Designing a minibinder against Transfer Agent from Rhizobiaceae

Target sequence: MANSNRGSVSLKAGDKEYTLSFSVNALCELEDAFGMPIQKIGSIFNDAENITVKDVRKLICAALHDHHPEVEINEAGKIATDAGLPSCMEKIGKAFQLAFPEARGNANPRIARSSAR

Starting binder: MSKAEKLLKKLLKLLKKFEKEYKDNPELAKSAQEMYDIFKNNPDELFIQMAGYSLFSLIVKESGVDDKHFKKFKKLMKKYKKEMEKELKKQQ

The predicted pose of the binder on its target:
Amino acid sequence: MANSNRGSVSLKAGDKEYTLSFSVNALCELEDAFGMPIQKIGSIFNDAENITVKDVRKLICAALHDHHPEVEINEAGKIATDAGLPSCMEKIGKAFQLAFPEARGNANPRIARSSAR
Amino acid sequence: MSKAEKLLKKLLKLLKKFEKEYKDNPELAKSAQEMYDIFKNNPDELFIQMAGYSLFSLIVKESGVDDKHFKKFKKLMKKYKKEMEKELKKQQ
């Protein structure tokens, strides 16, 4: 079955399995939570020295809401901990790339001759 | 074998040494195993590897351990990132 929301990624946390995706609503939620445009939020994944647990909690919470709308921020944090933080970030990163393929390289958002930057 | 692939093999070995050294610390051992798996499952995806690394590094820093294998791992990660970035730039 095709997912109408830019695609989804599975996250296993203990015995439970969650579906992560970044629909337009989830991306708006991220912009509100971080106070910056979605293009700049992608750089958080590259900033290994400055990322915080609060950043991760915001990311997983937004990614969960498309398929798990009743999950609150504290529960999202527990899910991330149960999944393992590095594994959680792997899956969040994959979900983000499905919504923003240009984030894959993080250095070359556009290559086509006829396109803007 | 490319320079990035040679560095990746060294990174994987260091993760296994770290995991074994901290077998009695579940959080540290699990985070190293997860980072190992992230490299294995995403060998060509620097973005994903850096996302996982940021949290592995955070966990080690919060634990307070002063670990030589992790210090070497961090140095090799910097070299690895540079080599992977070179490969991405060639795709322009």

Every structure here was computed, and every judgment of binding came from a prediction about the interface, not from a measurement.

1. The first mutant changed glutamate 34 to glutamine, leucine 55 to histidine and glutamine 92 to arginine. The modelled interaction got far weaker, and no reliable complex emerged. In the parent sequence, Glu34 on helix 2 hydrogen-bonded to target Ser87, Leu55 on helix 3 rested against target Val56, Leu85, Pro86 and Met89, and Gln92 had no lasting partner. A polar ring may have suited that hydrophobic patch poorly, but the histidine was not tested alone.

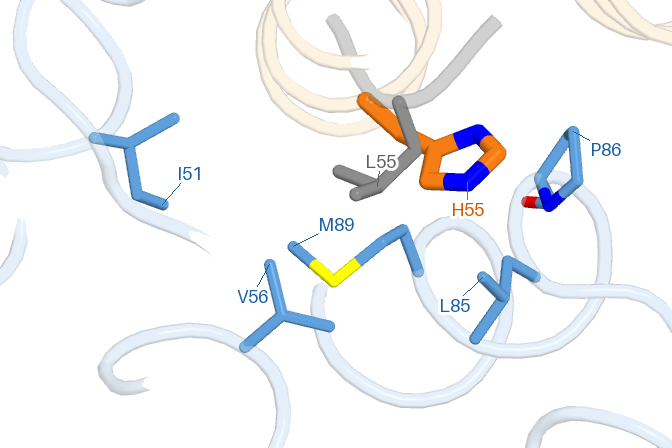
Leucine 55 to histidine near target Val56, Leu85, Pro86 and Met89, with the old side chain gray, the new one orange and target residues blue. The close-ups each come from a single predicted structure, whose polar contacts are dashed; the description keeps to bonds found in a majority of the models.

2. Isoleucine 38 to valine, asparagine 42 to methionine and lysine 61 to tyrosine were together computed to be strongly unfavorable, leaving the binder's placement uncertain. Ile38 had touched target Pro86 and Glu90, the loop residue Asn42 had hydrogen-bonded to target Glu90 and Lys94, and Lys61 had grazed target Glu49. Methionine cannot reproduce an amide's hydrogen bonds, which offered one possible explanation.

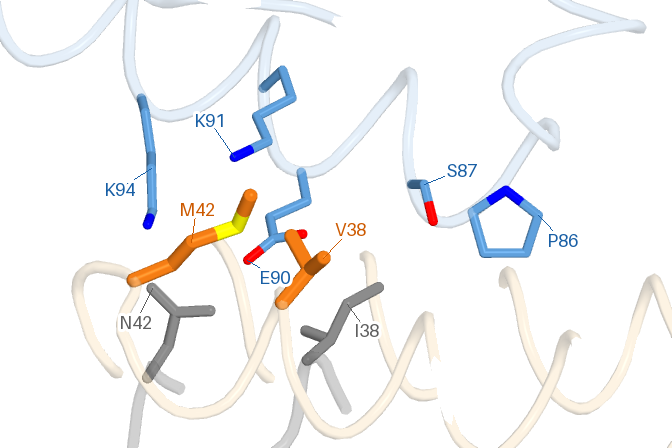
Asparagine 42 to methionine and isoleucine 38 to valine, laid onto the parent's pose near target Pro86, Glu90 and Lys94.

3. With alanine 51 to serine, the modelled interaction stayed about the same, and the parent sequence was retained. This helix 3 position kept its contact with target Phe45 but lost Met89, while binder Leu88 picked up target Asn108. A small polar side chain seemed tolerable here, without offering an advantage.

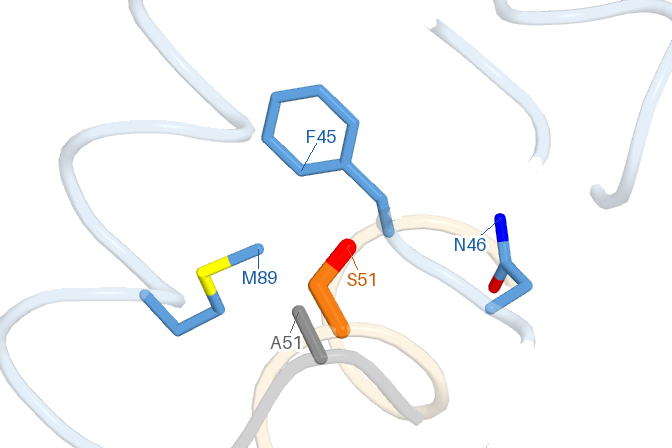
Alanine 51 to serine beside target Phe45, Asn46 and Met89.

4. Changing isoleucine 59 to phenylalanine and lysine 89 to arginine made the modelled interaction much weaker. Ile59 had lain against target Leu85 and Pro86, whereas the ring reached only Leu85, and binder Glu34 lost its bond to the backbone of target Ser87. Position 89 had no stable contact in either form, so a poor fit of the larger ring was the likelier, though unproven, cause.

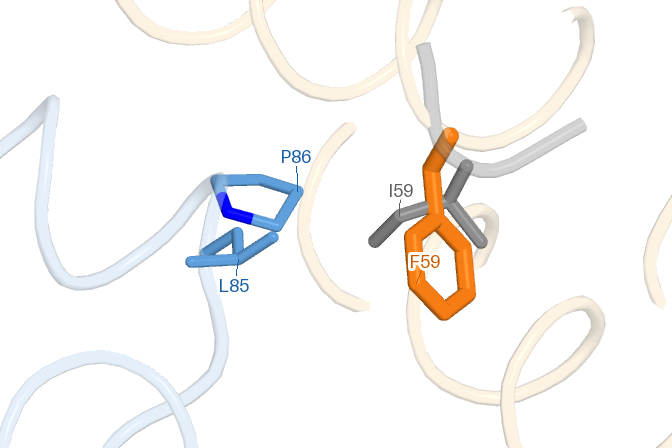
Isoleucine 59 to phenylalanine beside target Leu85 and Pro86.

5. Glutamate 45 to lysine, on its own, was computed to be highly unfavorable. No dependable pose was found, although this loop glutamate had only brushed target Gln97. So light a contact did not explain the result. Reversing the charge may have introduced repulsion from nearby target Arg104.

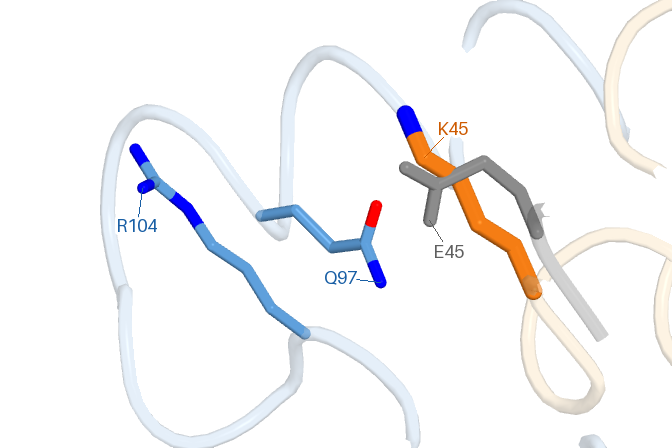
Glutamate 45 to lysine near target Gln97 and Arg104.

6. The modelled interaction became far weaker after glutamate 34 to tryptophan, and the binder had no convincing position on the target. Glu34 had fitted against target Gly84 and Pro86 while hydrogen-bonding to Ser87, including its backbone. A bulky indole probably could neither fit this spot nor replace those bonds.

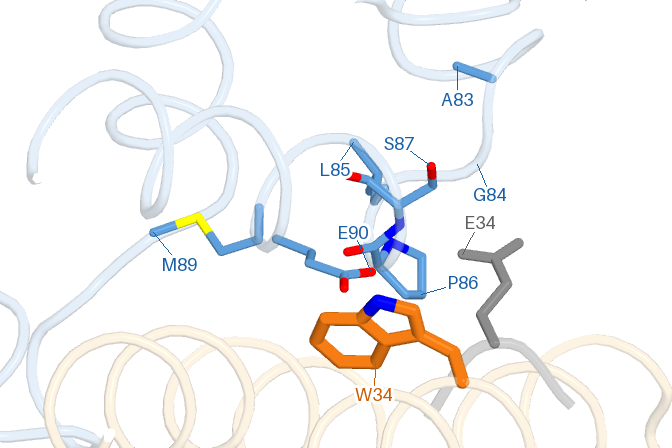
Glutamate 34 to tryptophan near target Gly84, Pro86 and Ser87.

7. Three mutations on helix 3, isoleucine 48 to histidine, glycine 52 to isoleucine and serine 54 to valine, were computed to be very unfavorable and gave no trustworthy complex. Ile48 had lain along target Glu90, Gly93, Lys94 and Gln97, Gly52 had just reached target Pro86, and Ser54 had met target Ala48 and Ile51. Each replacement added bulk, so crowding was plausible, though its source could not be assigned.

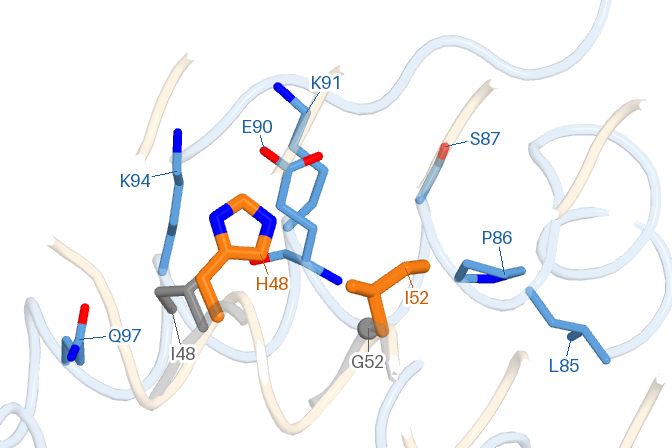
Isoleucine 48 to histidine and glycine 52 to isoleucine, laid onto the parent's pose near target Pro86, Glu90, Lys94 and Gln97.

8. Lysine 89 to asparagine was computed to be roughly neutral and was not kept. Neither side chain on helix 4 held a persistent contact with the target, which probably explained why removing the charge mattered so little.

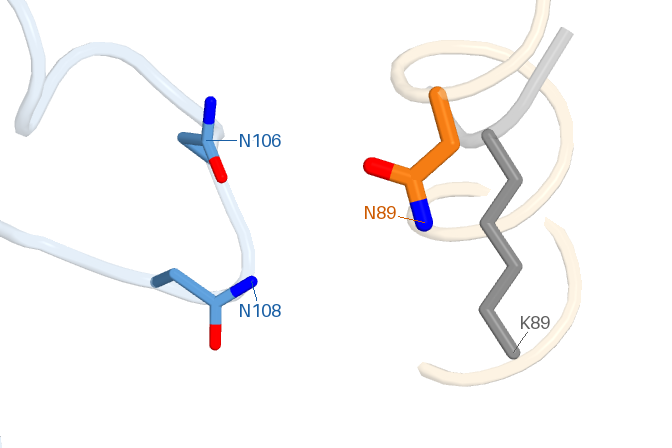
Lysine 89 to asparagine, shown with target Asn106 and Asn108.

9. Phenylalanine 47 to serine, paired with glutamine 92 to arginine, weakened the modelled interaction. The ring on helix 3 had spanned target Phe45, Gly93, Phe96, Gln97 and Ala103, and serine retained only Phe45. Binder Glu45 gained a hydrogen bond to target Gln97, but binder Ile59 left target Leu85. Since position 92 remained unengaged, the lost aromatic packing was the likely cause.

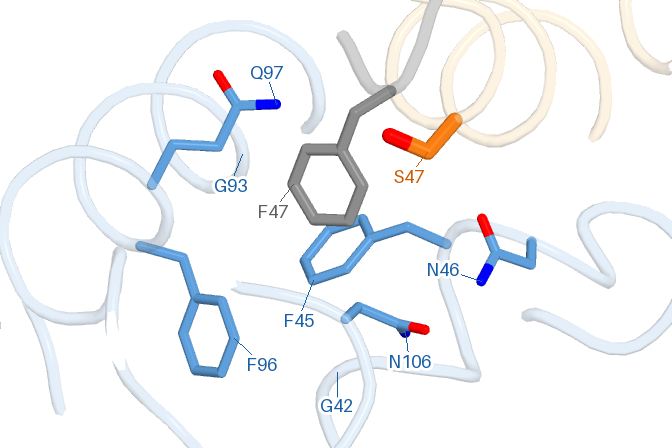
Phenylalanine 47 to serine among target Phe45, Gly93, Phe96 and Gln97.

10. Phenylalanine 47 to aspartate with leucine 88 to glutamate was computed to be unfavorable. Asp47 only skimmed target Phe45, Asn46 and Gln97, while position 88 stayed at the fringe near target Asn108. Together with mutant 9, this suggested that a short polar side chain could not replace a large hydrophobic ring next to the target's phenylalanines.

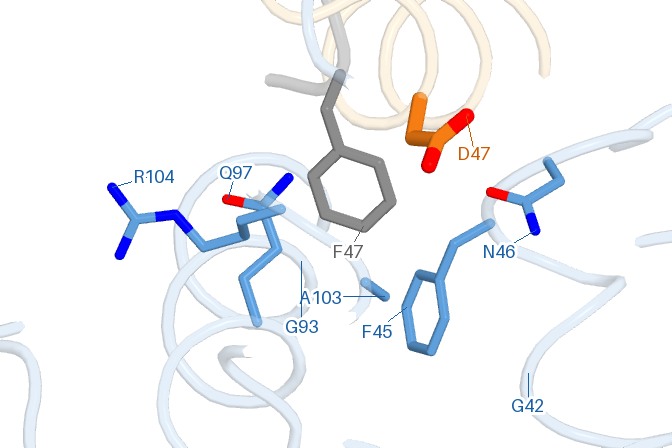
Phenylalanine 47 to aspartate near target Phe45, Asn46 and Gln97.

11. When glutamate 34 to alanine was combined with leucine 88 to methionine, the modelled interaction weakened sharply. Ala34 still touched target Pro86 but could not hydrogen-bond to Ser87, and Met88 lost the leucine's faint contacts. A new salt bridge between binder Glu45 and target Arg104 did not make up the difference. The missing bonds at position 34 seemed the more important loss.

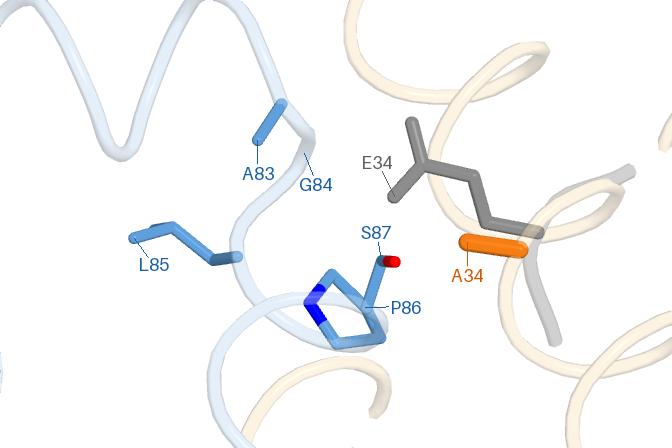
Glutamate 34 to alanine beside target Gly84, Pro86 and Ser87.

12. Glutamate 34 to glutamine, isoleucine 38 to valine and tyrosine 53 to phenylalanine gave a weaker modelled interaction. Gln34 hydrogen-bonded to the backbone of target Ala83 instead of to Ser87. The shorter Val38 kept target Glu90 but no longer reached Pro86, and Phe53 met target Ala48 as the tyrosine had. Either the exchanged bonds or the reduced packing could have been responsible.

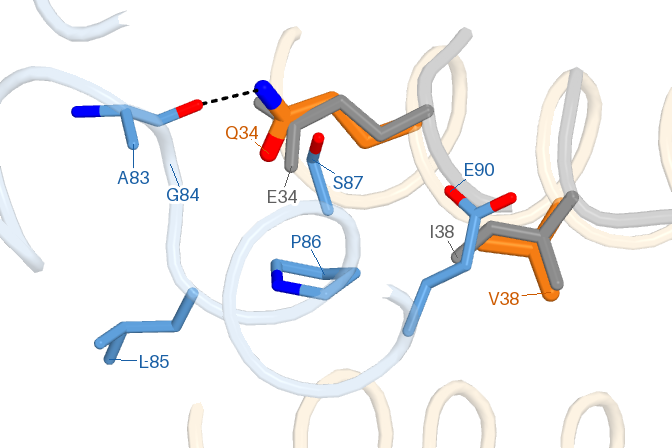
Glutamate 34 to glutamine and isoleucine 38 to valine near target Ala83, Pro86, Ser87 and Glu90.

13. Tyrosine 22 to asparagine and isoleucine 48 to valine were computed to be favorable, and this mutant became the parent sequence. Position 22 on helix 1 had no regular target partner before or after. Val48 kept target Glu90 and Lys94 while releasing Gly93 and Gln97, and binder Gln92 gained target Asn106. A smaller side chain may have sat more comfortably against the target helix, but the contacts gave no clear explanation and the mutations were not separated.

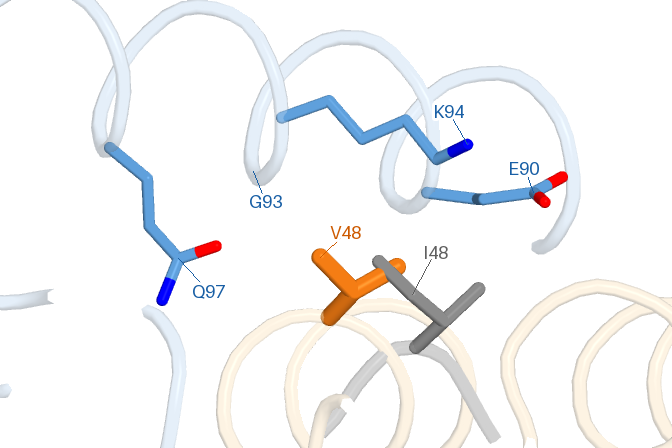
Isoleucine 48 to valine against target Glu90, Gly93, Lys94 and Gln97.

14. Glutamate 34 to glutamine, tyrosine 53 to aspartate and leucine 88 to isoleucine were computed to be markedly unfavorable. Gln34 again traded target Ser87 for the Ala83 backbone, Asp53 hardly reached target Ala48, and Ile88 lost the leucine's contact with target Pro109. The whole binder shifted, drawing its Phe47 away from target Phe45 and Gly93 and breaking the bond from its Asn42 to target Lys94. The damage thus appeared to spread beyond the mutated sites.

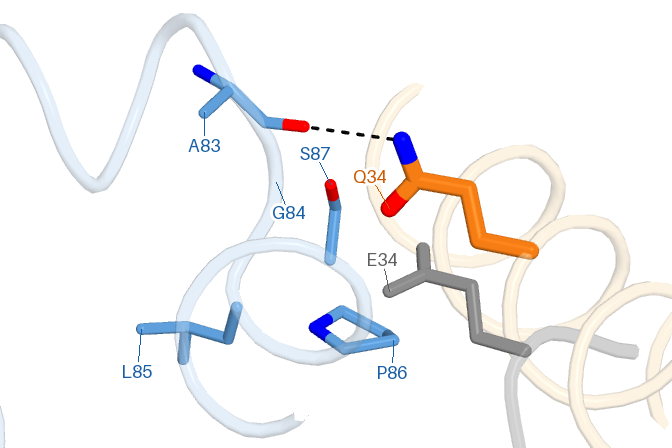
Glutamate 34 to glutamine beside target Ala83, Pro86 and Ser87.

15. With lysine 30 to arginine, glutamine 33 to serine and glutamate 34 to glutamine, the modelled interaction got stronger, and all three helix 2 mutations were carried forward. Lys30 had only grazed target Asp82 and Gly84, whereas Arg30 hydrogen-bonded to the backbone of Asp82 and Ala83. Gln34 now bonded to the backbone of both target Ala83 and Ser87, and position 33 stayed out of contact. Carbonyls exposed at the end of a helix suit donors such as arginine and glutamine. Because Gln34 had also appeared in mutants 1, 12 and 14, any benefit from it probably depended on the accompanying residues.

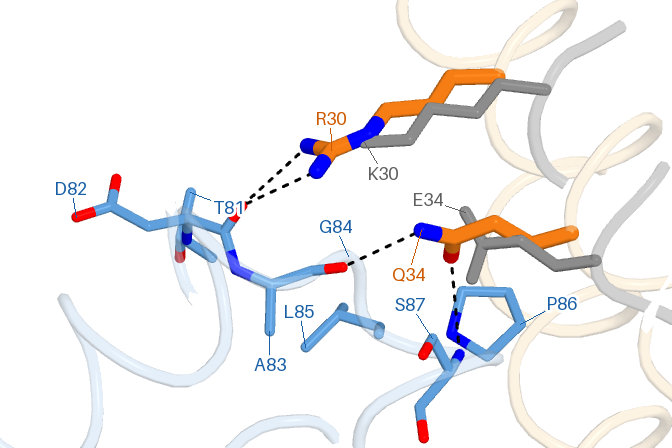
Glutamate 34 to glutamine and lysine 30 to arginine along target Thr81 through Ser87.

16. Leucine 55 to glycine was computed to be favorable and entered the parent sequence. Glycine gave up the leucine's packing, barely reaching target Leu85, Pro86 and Met89. However, binder Ser31 and Gln34 gained contact with target Pro86, and binder Arg30 exchanged the backbone of target Ala83 for that of Thr81. Removing the side chain may have let helix 2 settle more snugly. In that light, the histidine of mutant 1 could have been too large as well as polar.

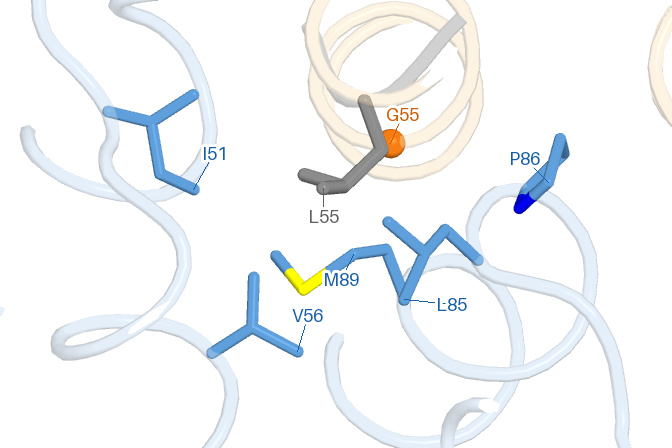
Leucine 55 to glycine facing target Val56, Leu85, Pro86 and Met89.

17. Glutamine 92 to lysine left the modelled interaction essentially unchanged, so glutamine stayed. The binder's last residue went from brushing target Arg110 to resting on Pro109. A contact made by a probably mobile chain end seemed to count for little.

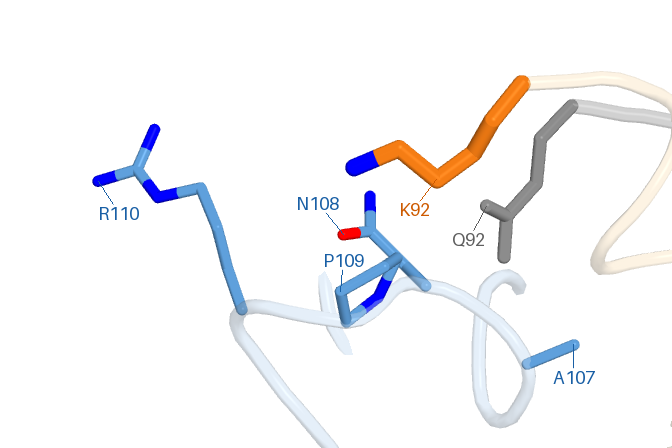
Glutamine 92 to lysine near target Pro109 and Arg110.

18. The computed effect of lysine 89 to glutamine was negligible, and the parent sequence stood. As with the asparagine in mutant 8, neither the old nor the new side chain engaged the target consistently.

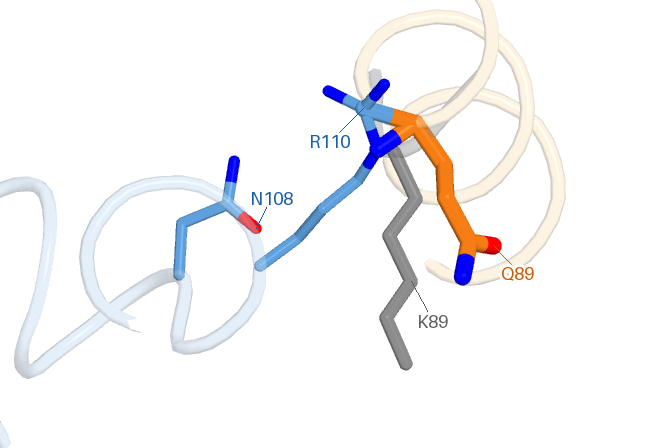
Lysine 89 to glutamine, shown with target Asn108 and Arg110.

19. Arginine 30 to asparagine and leucine 58 to phenylalanine made the modelled interaction weaker and were discarded. Asn30 lost the arginine's bonds to the backbone of target Thr81 and Asp82, presumably for lack of reach. Phe58 touched the same target residues as the leucine, namely Ile51, Thr52, Val53 and Leu85. The contacts pointed to position 30, although a cost from the larger ring could not be excluded.

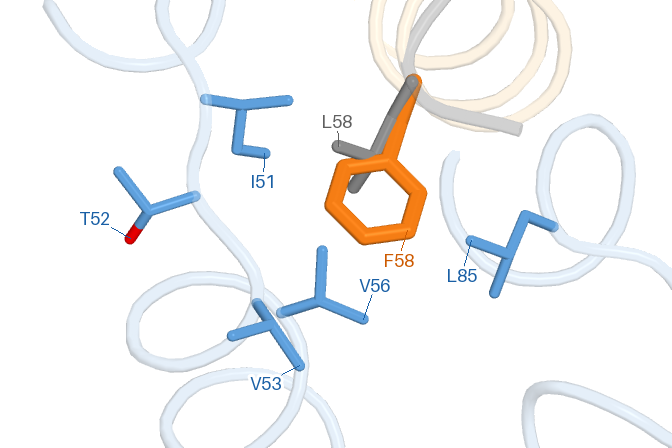
Leucine 58 to phenylalanine against target Ile51, Thr52, Val53 and Leu85.

The best design was mutant 16, which carried Asn22, Arg30, Ser33, Gln34, Val48 and Gly55. Its modelled interaction was far stronger than that of the starting binder, and its interface was predicted with confidence.

Final binder: MSKAEKLLKKLLKLLKKFEKENKDNPELARSASQMYDIFKNNPDELFVQMAGYSGFSLIVKESGVDDKHFKKFKKLMKKYKKEMEKELKKQQ

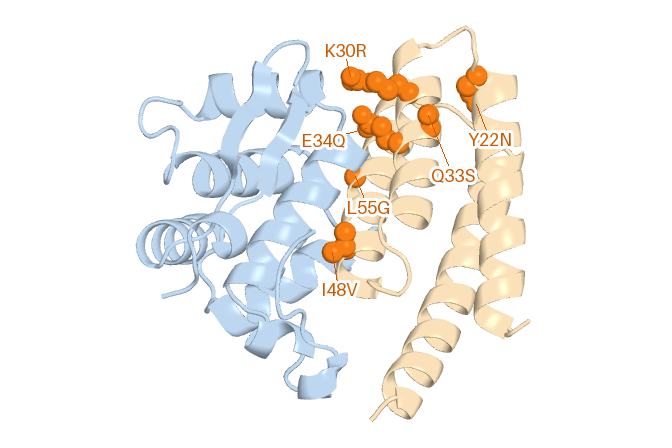
The final complex, with the target pale blue, the binder pale orange and side chains that differ from the start as orange spheres.

Overall, the predictions favored hydrogen bonding from binder helix 2 to the target backbone between Thr81 and Ser87, using a long donor at position 30 and a medium-length polar side chain at 34, best seen in Arg30 with Gln34. Binder Ile38 covered target Pro86, and Asn42 supplied an amide for target Glu90 and Lys94. On helix 3, they favored a large aromatic at 47 against target Phe45 and Phe96, and aliphatic side chains at 58 and 59 against the surface around target Val53 and Leu85. Between these anchors, small residues did well: valine at 48, alanine or serine at 51, and glycine at 52 and 55.

The predictions argued most directly against tryptophan at binder position 34 and lysine at 45. Combined mutations also cautioned against alanine at 34, short polar residues at 30 or 47, loss of the amide at 42, and added bulk along the contact face of helix 3. Single mutations at 89 and 92 made little predicted difference. More contact at one position was not always better, since the favored design gave up the packing of Leu55 while other binder residues gained contact with target Pro86.